The target was an HPt domain-containing protein from Rhodobacterales: MIDWTRIRELRDEIGQDDFQEIVDLFLFEVEDTIAELDAVSGNACLLEQKLHFLKGSALNLGFEALSRHCRAGERAAAKGNPEDVDFAQLKDIFMRSRAAFFREVKTQLAA

The starting antibody Fv, with each chain numbered sequentially and its residues prefixed H: (heavy) or L: (light) to set them apart from the target's, was: VH: QVQLVQSGAEVKKPGSSVKVSCKASGGSLKHSFFHWVRQAPGQGLEWIGRIFYISLRANYNQKFKGRATITADKSTSTAYMELSSLRSEDTAVYYCARFSVDPLDHGTYWGQGTLVTVSS VL: QIQLTQSPSSLSASVGDRVTITCSASSSVSYVWWYQQKPGKAPKAWIYYTSNLESGVPSRFSGSGSGTDYTLTISSLQPEDFATYYCQQSSSGAWTFGGGTKVEIK

In silico complex, binder last:
Amino acid sequence: MIDWTRIRELRDEIGQDDFQEIVDLFLFEVEDTIAELDAVSGNACLLEQKLHFLKGSALNLGFEALSRHCRAGERAAAKGNPEDVDFAQLKDIFMRSRAAFFREVKTQLAA
Amino acid sequence: QVQLVQSGAEVKKPGSSVKVSCKASGGSLKHSFFHWVRQAPGQGLEWIGRIFYISLRANYNQKFKGRATITADKSTSTAYMELSSLRSEDTAVYYCARFSVDPLDHGTYWGQGTLVTVSS
Amino acid sequence: QIQLTQSPSSLSASVGDRVTITCSASSSVSYVWWYQQKPGKAPKAWIYYTSNLESGVPSRFSGSGSGTDYTLTISSLQPEDFATYYCQQSSSGAWTFGGGTKVEIK
């Protein structure tokens, strides 16, 4: 579900002081974009763009499960099948990934 | 793609200060860190410090603490590095480098460099 | 502060040779970046996170390593590859560079 190696790399690149702020920023951006998906569901091109953004943000946070589902949705939208994208599933995966992240982050980043 | 354009070459007297600018264009800077690195003639790369663009929090190499000041102006998308109490050994090319964790703009990009010459 | 020691500081090799540059860290780091710099030019990001080639970097380049020991390898040296190569690490947001390795064509 979470690639903790990627998250440790992010912390090393940006430093402990800025790490939490960047994580919070990415989480807010993902949550905000997920909330917008219903409004763009009828526009395959715009939906594809939103899912492409979510895929990237998920990868930077190490949210592997979310990233895979965003990629599948991006592909479906690119083929002209925006109705194949399950927004409720994406929201559920995000919430579970976020919960796992906060549950484990102290233990995983202790070193 | 983000492009970085630095201010022009400068000639300075010992004891004076220099302020080099680094203007970014062509992308969002929301997730950007601007690093400053110098290279004396025939020498390697030396990190001076960096600024987190959105928070304006700066961090410095201990060697330059007290002499270097790194700032940014969000309204002009420009980062600055000021070095005071200049000496001849500060003669170098000064680079800005932008690192971003932006999902769509991964990587480190460098400005063209600014030659600062310190001589009496 | 972590120090990076590059070896060798310079080398001379023929076109087609396999070239290996090492970067040793004074304590364990998670990854290194590699930069290529040609005379009179700014450094260019070349390899990121130890082993990933930047866009446009030829497949003859590779990076590997972990802990304290990292390498950049050129499998078959070409004339356009002569440059100075720097390794770099980030620790708590602070950058440290190796001393550089100048690659010259024999």

All structures and binding outcomes here were predicted from computed models of the interface, and none was measured.

The first trial changed H:valine 101 to leucine in CDR-H3, where the valine sat against the target's Leu10, Ile14, Ile22 and Phe26. For binding to the target, the swap was predicted to be beneficial. The leucine let go of Ile14 but kept the others, its backbone hydrogen-bonded to Asn60, and H:Pro103 and H:Leu104 settled against Phe53. The longer side chain probably seated the loop better on this hydrophobic patch, and the variant became the running best.

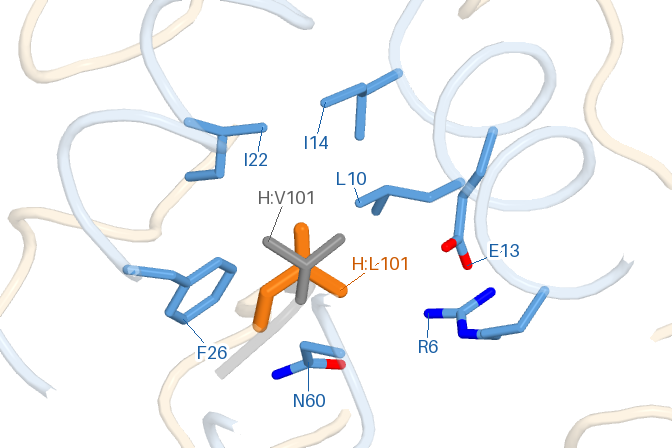
H:valine 101 to leucine, with the old side chain gray, the new one orange, and target residues including Leu10, Ile22, Phe26 and Asn60 blue. In every panel, a dashed line is a polar contact in that particular model; some don't hold up in repeat predictions, and the text doesn't count them.

Next came H:isoleucine 54 to lysine in CDR-H2, at a position that only grazed Glu21. The variant's modelled grip on the target was looser than before. The lysine formed salt bridges with Asp18 and Glu21, but the pose shifted, parting H:Lys30 and H:His31 from Glu29 and the histidine from Phe26. Those losses apparently outweighed the new bridges.

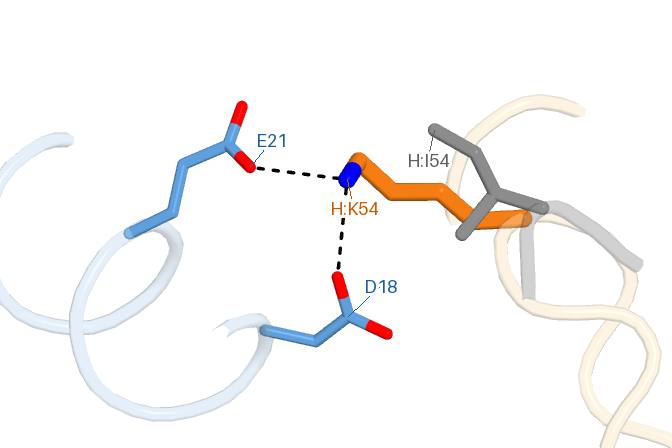
H:isoleucine 54 to lysine near Asp18 and Glu21, with the old binder laid onto the new pose.

The third trial paired H:leucine 101 to phenylalanine with L:glycine 93 to arginine in CDR-L3. The leucine had occupied the hydrophobic patch, and the glycine had shared a backbone hydrogen bond with Asp12. Against the target, this variant was predicted to perform worse than the running best. The phenylalanine reached Glu13 and Ile14 but lost Ile22, while the arginine paired with Asp17. The ring may have fitted less well, though either swap could have been responsible.

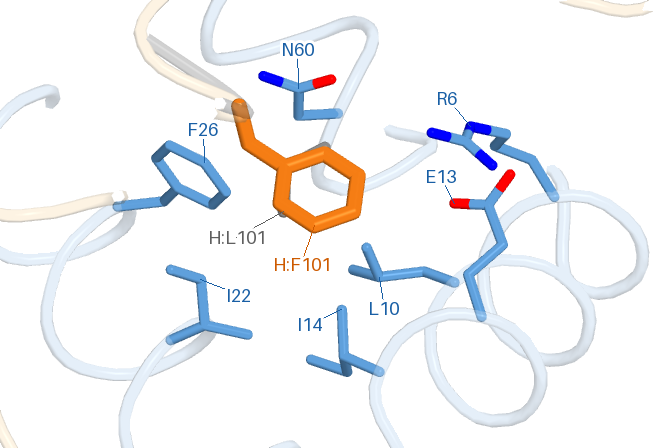
H:leucine 101 to phenylalanine among Leu10, Glu13, Ile14, Ile22 and Phe26.

In CDR-H1, H:lysine 30 to isoleucine replaced a residue that lay against Leu25 and formed a salt bridge with Glu29. The computed effect on binding was harmful. Isoleucine only brushed Glu29 and Phe53, and despite new hydrogen bonds elsewhere, H:Phe33 and H:Phe52 came away from Asp18. Losing the charge pair probably unsettled the interface.

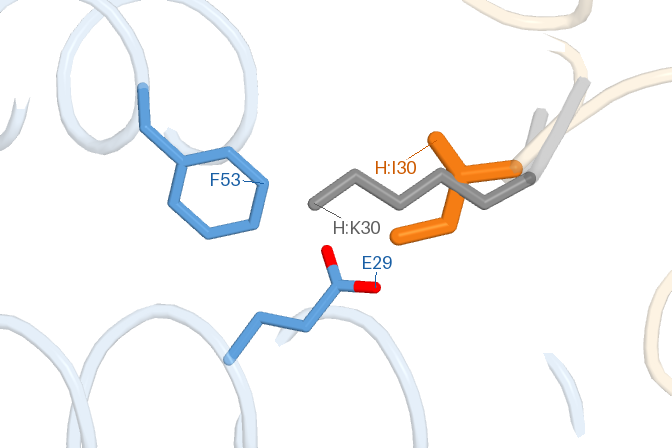
H:lysine 30 to isoleucine near Glu29 and Phe53, with the old binder superposed on the new pose.

The swap of H:arginine 50 to tryptophan, in CDR-H2, took out a side chain that paired with Asp18 and hydrogen-bonded to the Ile14 backbone. The predicted grip was weaker than before. Tryptophan rested against Glu13, and the antibody adopted a different pose, suggesting that the arginine's polar contacts had helped set its orientation.

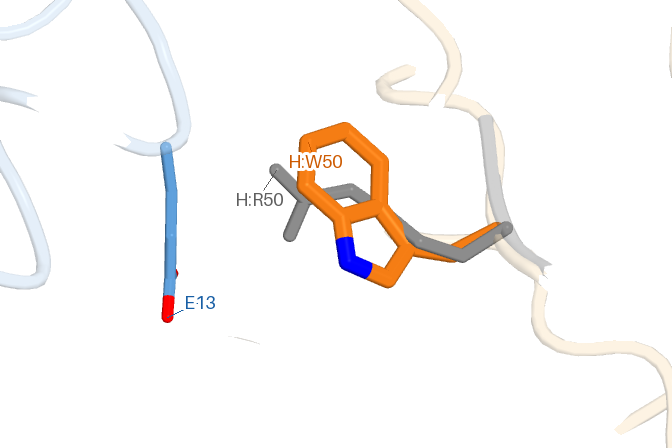
H:arginine 50 to tryptophan beside Glu13, with the old binder laid onto the new pose.

Further along that loop, H:serine 55 to aspartate altered a residue in glancing contact with Asp18 and Glu21. In the model, the variant fared worse against the target than the running best. The new carboxylate lay close to Glu21, and H:Phe52 lost its contact with both acids. Repulsion between like charges was the likely cause.

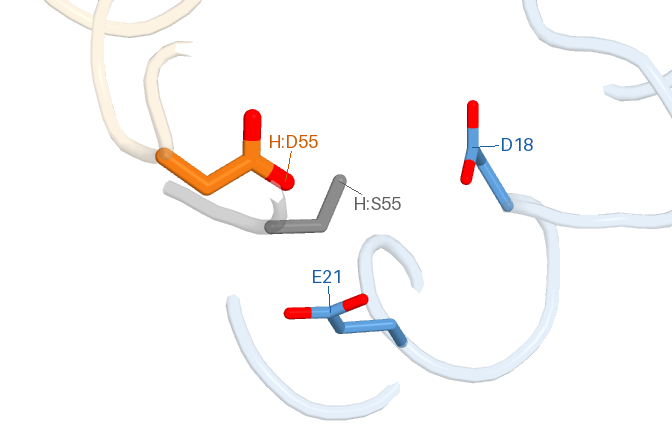
H:serine 55 to aspartate beside Asp18 and Glu21.

The seventh trial, H:lysine 30 to tyrosine, returned to the salt-bridge partner of Glu29. This swap was predicted to harm binding. Tyrosine leaned on Glu29 and hydrogen-bonded to it, yet H:Phe33 and H:Phe52 lost the same contacts as with isoleucine. Taken together, the two variants suggested that neither bulk nor a neutral hydrogen bond could replace the positive charge.

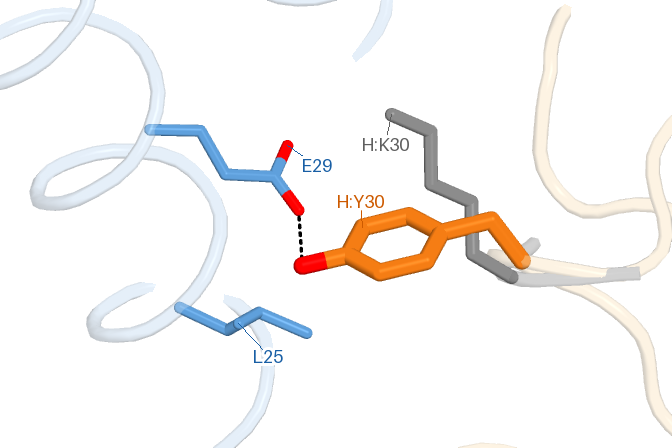
H:lysine 30 to tyrosine near Leu25 and Glu29, with the old binder superposed on the new pose.

On the light chain, L:glycine 93 to tyrosine put a ring where the glycine backbone had bonded to that of Asp12. The computed grip was no tighter or looser than before. Tyrosine gave up that bond and merely skimmed Asp12 through Gly15, while L:Tyr31 gained a hydrogen bond to Glu9 and L:Trp33 met Glu13. Gains and losses seemingly cancelled, and the glycine stayed.

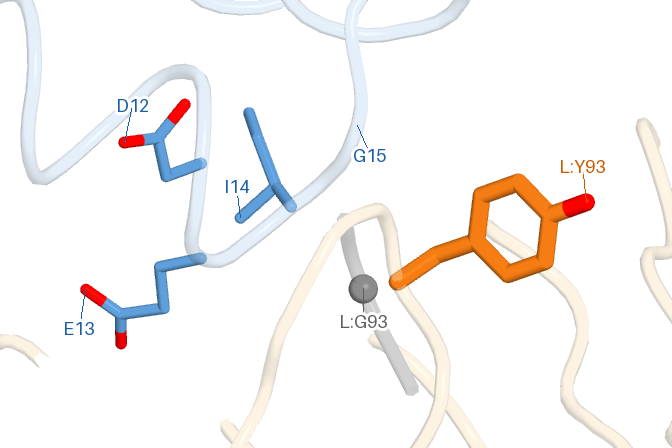
L:glycine 93 to tyrosine alongside Asp12, Glu13, Ile14 and Gly15.

In CDR-L2, L:tyrosine 49 to isoleucine removed a side chain that lay against Glu13 and hydrogen-bonded to it. The variant was predicted to perform on par with the running best. Isoleucine made no lasting contact, but L:Trp33 and the L:Gly93 backbone both engaged Glu13, which may have compensated. The swap was not carried forward.

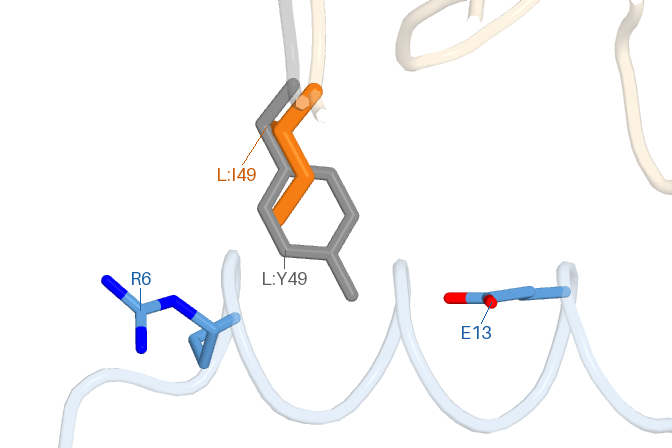
L:tyrosine 49 to isoleucine, shown with Arg6 and Glu13.

The tenth trial changed H:phenylalanine 52 to lysine, where the CDR-H2 ring had lain across Asp18, Glu21 and Ile22. For predicted binding, this was very harmful. The lysine formed salt bridges with both acids and still touched Ile22, although H:Leu101 no longer did. The contacts alone hardly explained so large a drop; perhaps a flexible, charged chain was costly to bury where a flat, nonpolar ring had fitted.

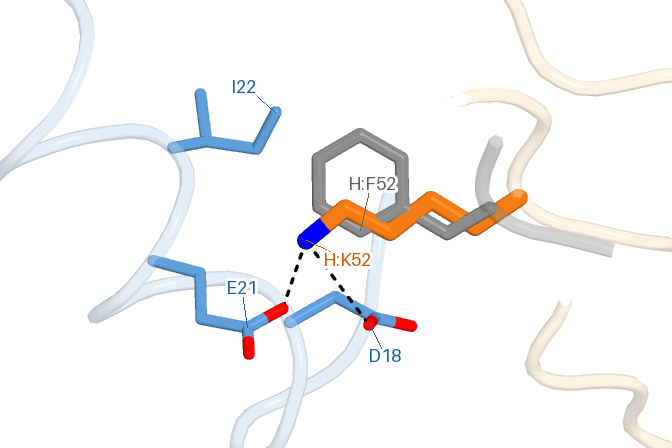
H:phenylalanine 52 to lysine against Asp18, Glu21 and Ile22.

In CDR-L1, L:tyrosine 31 to arginine replaced a hydrogen-bond partner of Glu13. The variant's modelled grip was tighter than before. Arginine formed a salt bridge with Glu9, and L:Trp33 came against Glu13 as H:Phe99 eased away from it. A long cationic side chain probably suited this acidic stretch of helix, and the swap joined H:Leu101 in the running best.

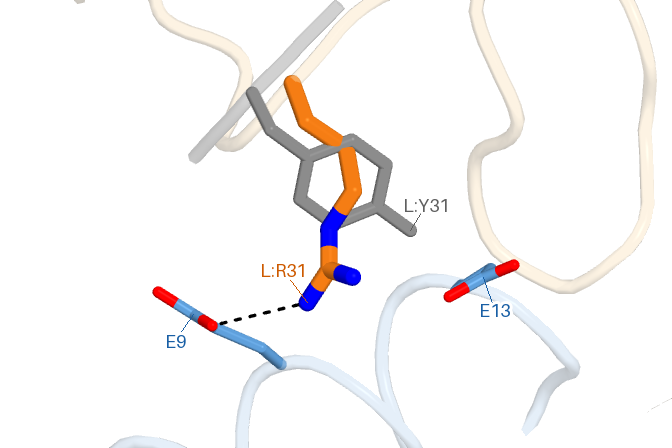
L:tyrosine 31 to arginine near Glu9 and Glu13.

The next trial combined H:proline 103 to serine with L:serine 90 to histidine. The CDR-H3 proline had rested on Phe53, Gly56 and Ser57, and the CDR-L3 serine had hydrogen-bonded to the Glu13 backbone. The pair's computed performance fell below that of the running best. H:Ser103 traded the proline's packing for hydrogen bonds to Asn60, while L:His90 touched Glu13 without the old bond. Either loss could have accounted for the result.

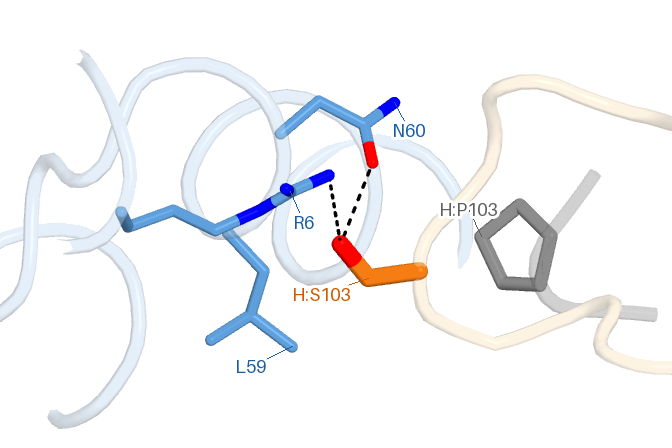
H:proline 103 to serine near Arg6, Leu59 and Asn60, with the old binder laid onto the new pose.

Then H:phenylalanine 52 to leucine came together with H:phenylalanine 99 to leucine. The first ring had covered Asp18, Glu21 and Ile22, whereas the second, in CDR-H3, scarcely reached Glu13. The combination was predicted to be detrimental to binding. H:Leu52 fell short of Ile22, H:Leu99 had no stable contact, and H:Leu101 lost Leu10. This fitted a need for the ring at H:52, although the second swap left the cause uncertain.

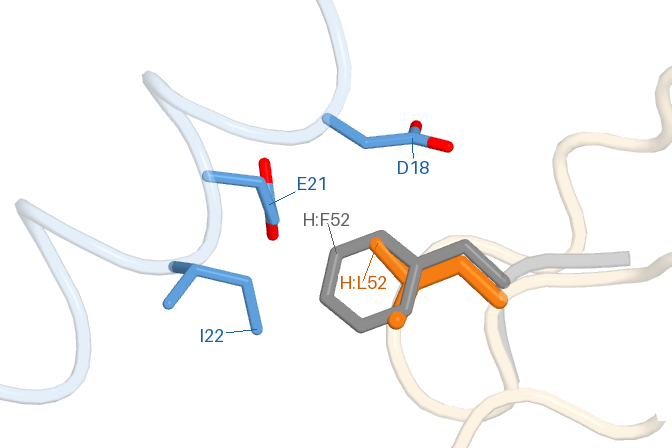
H:phenylalanine 52 to leucine, shown with Asp18, Glu21 and Ile22.

With H:arginine 57 to lysine, the trial altered a CDR-H2 residue that lay along Asp17 and bridged to Asp18 and Glu21. The expected grip on the target was looser than before. Lysine kept the salt bridges but lost Asp17, and H:Phe52 slipped off Asp18. Arginine's broad guanidinium group seemed to offer packing as well as charge.

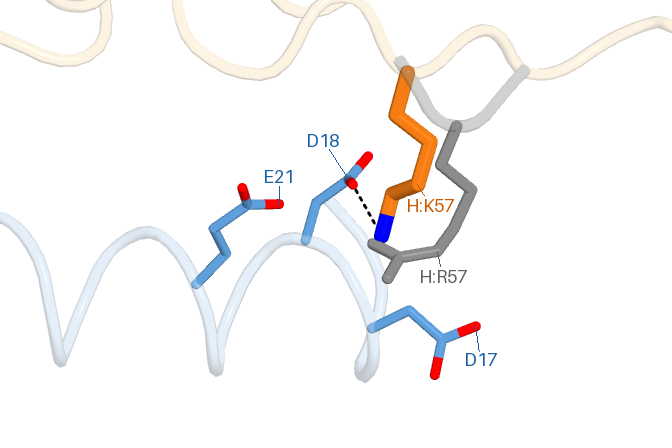
H:arginine 57 to lysine near Asp17, Asp18 and Glu21.

In CDR-H3, H:aspartate 105 to valine changed a residue with no persistent contact with the target. For predicted binding, the swap was inconsequential. Valine also stayed clear of the target, which presumably explained the indifference despite some rearranged contacts elsewhere. The aspartate was retained.

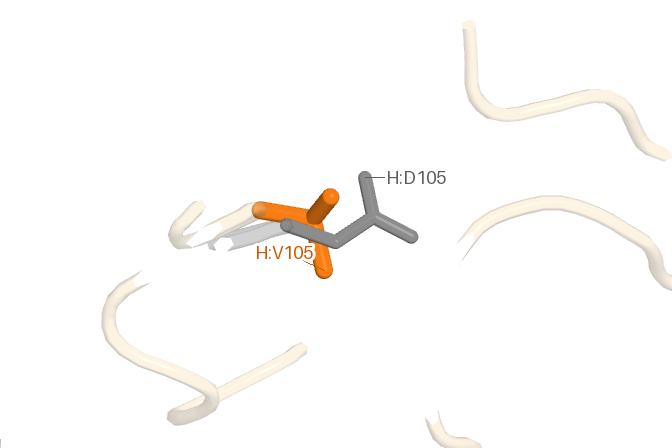
H:aspartate 105 to valine, with no target residue close enough to be drawn.

The sixteenth trial joined H:phenylalanine 33 to leucine, in CDR-H1, with L:serine 92 to aspartate, in CDR-L3. The phenylalanine had touched Ile14 and Asp18, and the serine had shared a backbone hydrogen bond with Asp12. Against the target, the variant was predicted to perform better than the running best. H:Leu33 kept only Ile14, while L:Asp92 held the Asp12 bond and added another to the Gln16 backbone. H:Phe52 reached Ile14 and H:Ser55 bonded to Asp18, though H:Arg57 lost Glu21. The gain may have come from the new backbone contact, a reseated CDR-H2, or both; neither swap was tried alone, and both were kept.

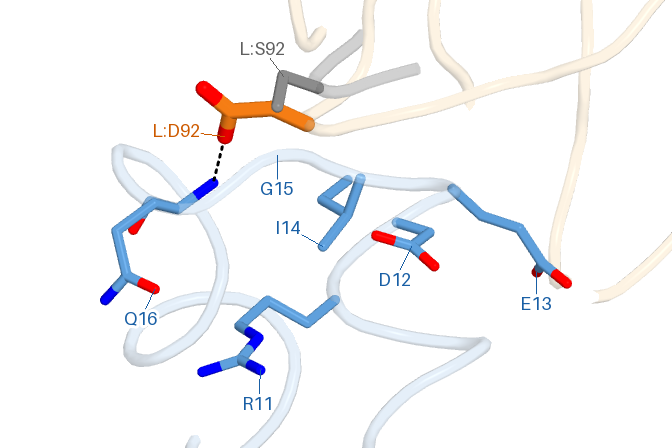
L:serine 92 to aspartate beside the target stretch from Arg11 to Gln16.

The best design overall carried H:Leu33, H:Leu101, L:Arg31 and L:Asp92. Its interface was modelled with confidence, and it was predicted to bind far better than the start: VH: QVQLVQSGAEVKKPGSSVKVSCKASGGSLKHSLFHWVRQAPGQGLEWIGRIFYISLRANYNQKFKGRATITADKSTSTAYMELSSLRSEDTAVYYCARFSLDPLDHGTYWGQGTLVTVSS VL: QIQLTQSPSSLSASVGDRVTITCSASSSVSRVWWYQQKPGKAPKAWIYYTSNLESGVPSRFSGSGSGTDYTLTISSLQPEDFATYYCQQSSDGAWTFGGGTKVEIK

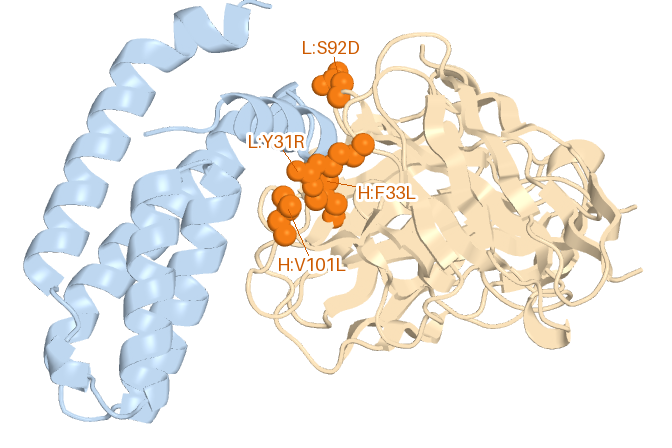
The whole final complex, with the target pale blue, the binder pale orange, and side chains that differ from the start as orange spheres.

The predictions favored a binder that met this target's hydrophobic patch with well-fitted nonpolar side chains and its acids with well-placed positive ones. For packing, that meant leucine at H:101 near Leu10 and phenylalanine at H:52 over Ile14 and Ile22. For charge, it meant lysine at H:30 for Glu29, arginines at H:50 and H:57 for Asp18, and arginine at L:31 for Glu9. Proline at H:103 against Phe53, leucine at H:33 against Ile14, and serine at L:90 and aspartate at L:92 bonding to the target's backbone were also favored, though only on the evidence of paired swaps.

The models tolerated isoleucine at L:49, tyrosine at L:93 and valine at H:105. They disfavored an acid at H:55 beside Glu21, neutral replacements at H:30 and H:50, and lysine at H:54 or especially H:52. Even on so acidic a surface, new salt bridges did not improve predicted binding when they cost an aromatic ring its place or pulled the antibody off Glu29.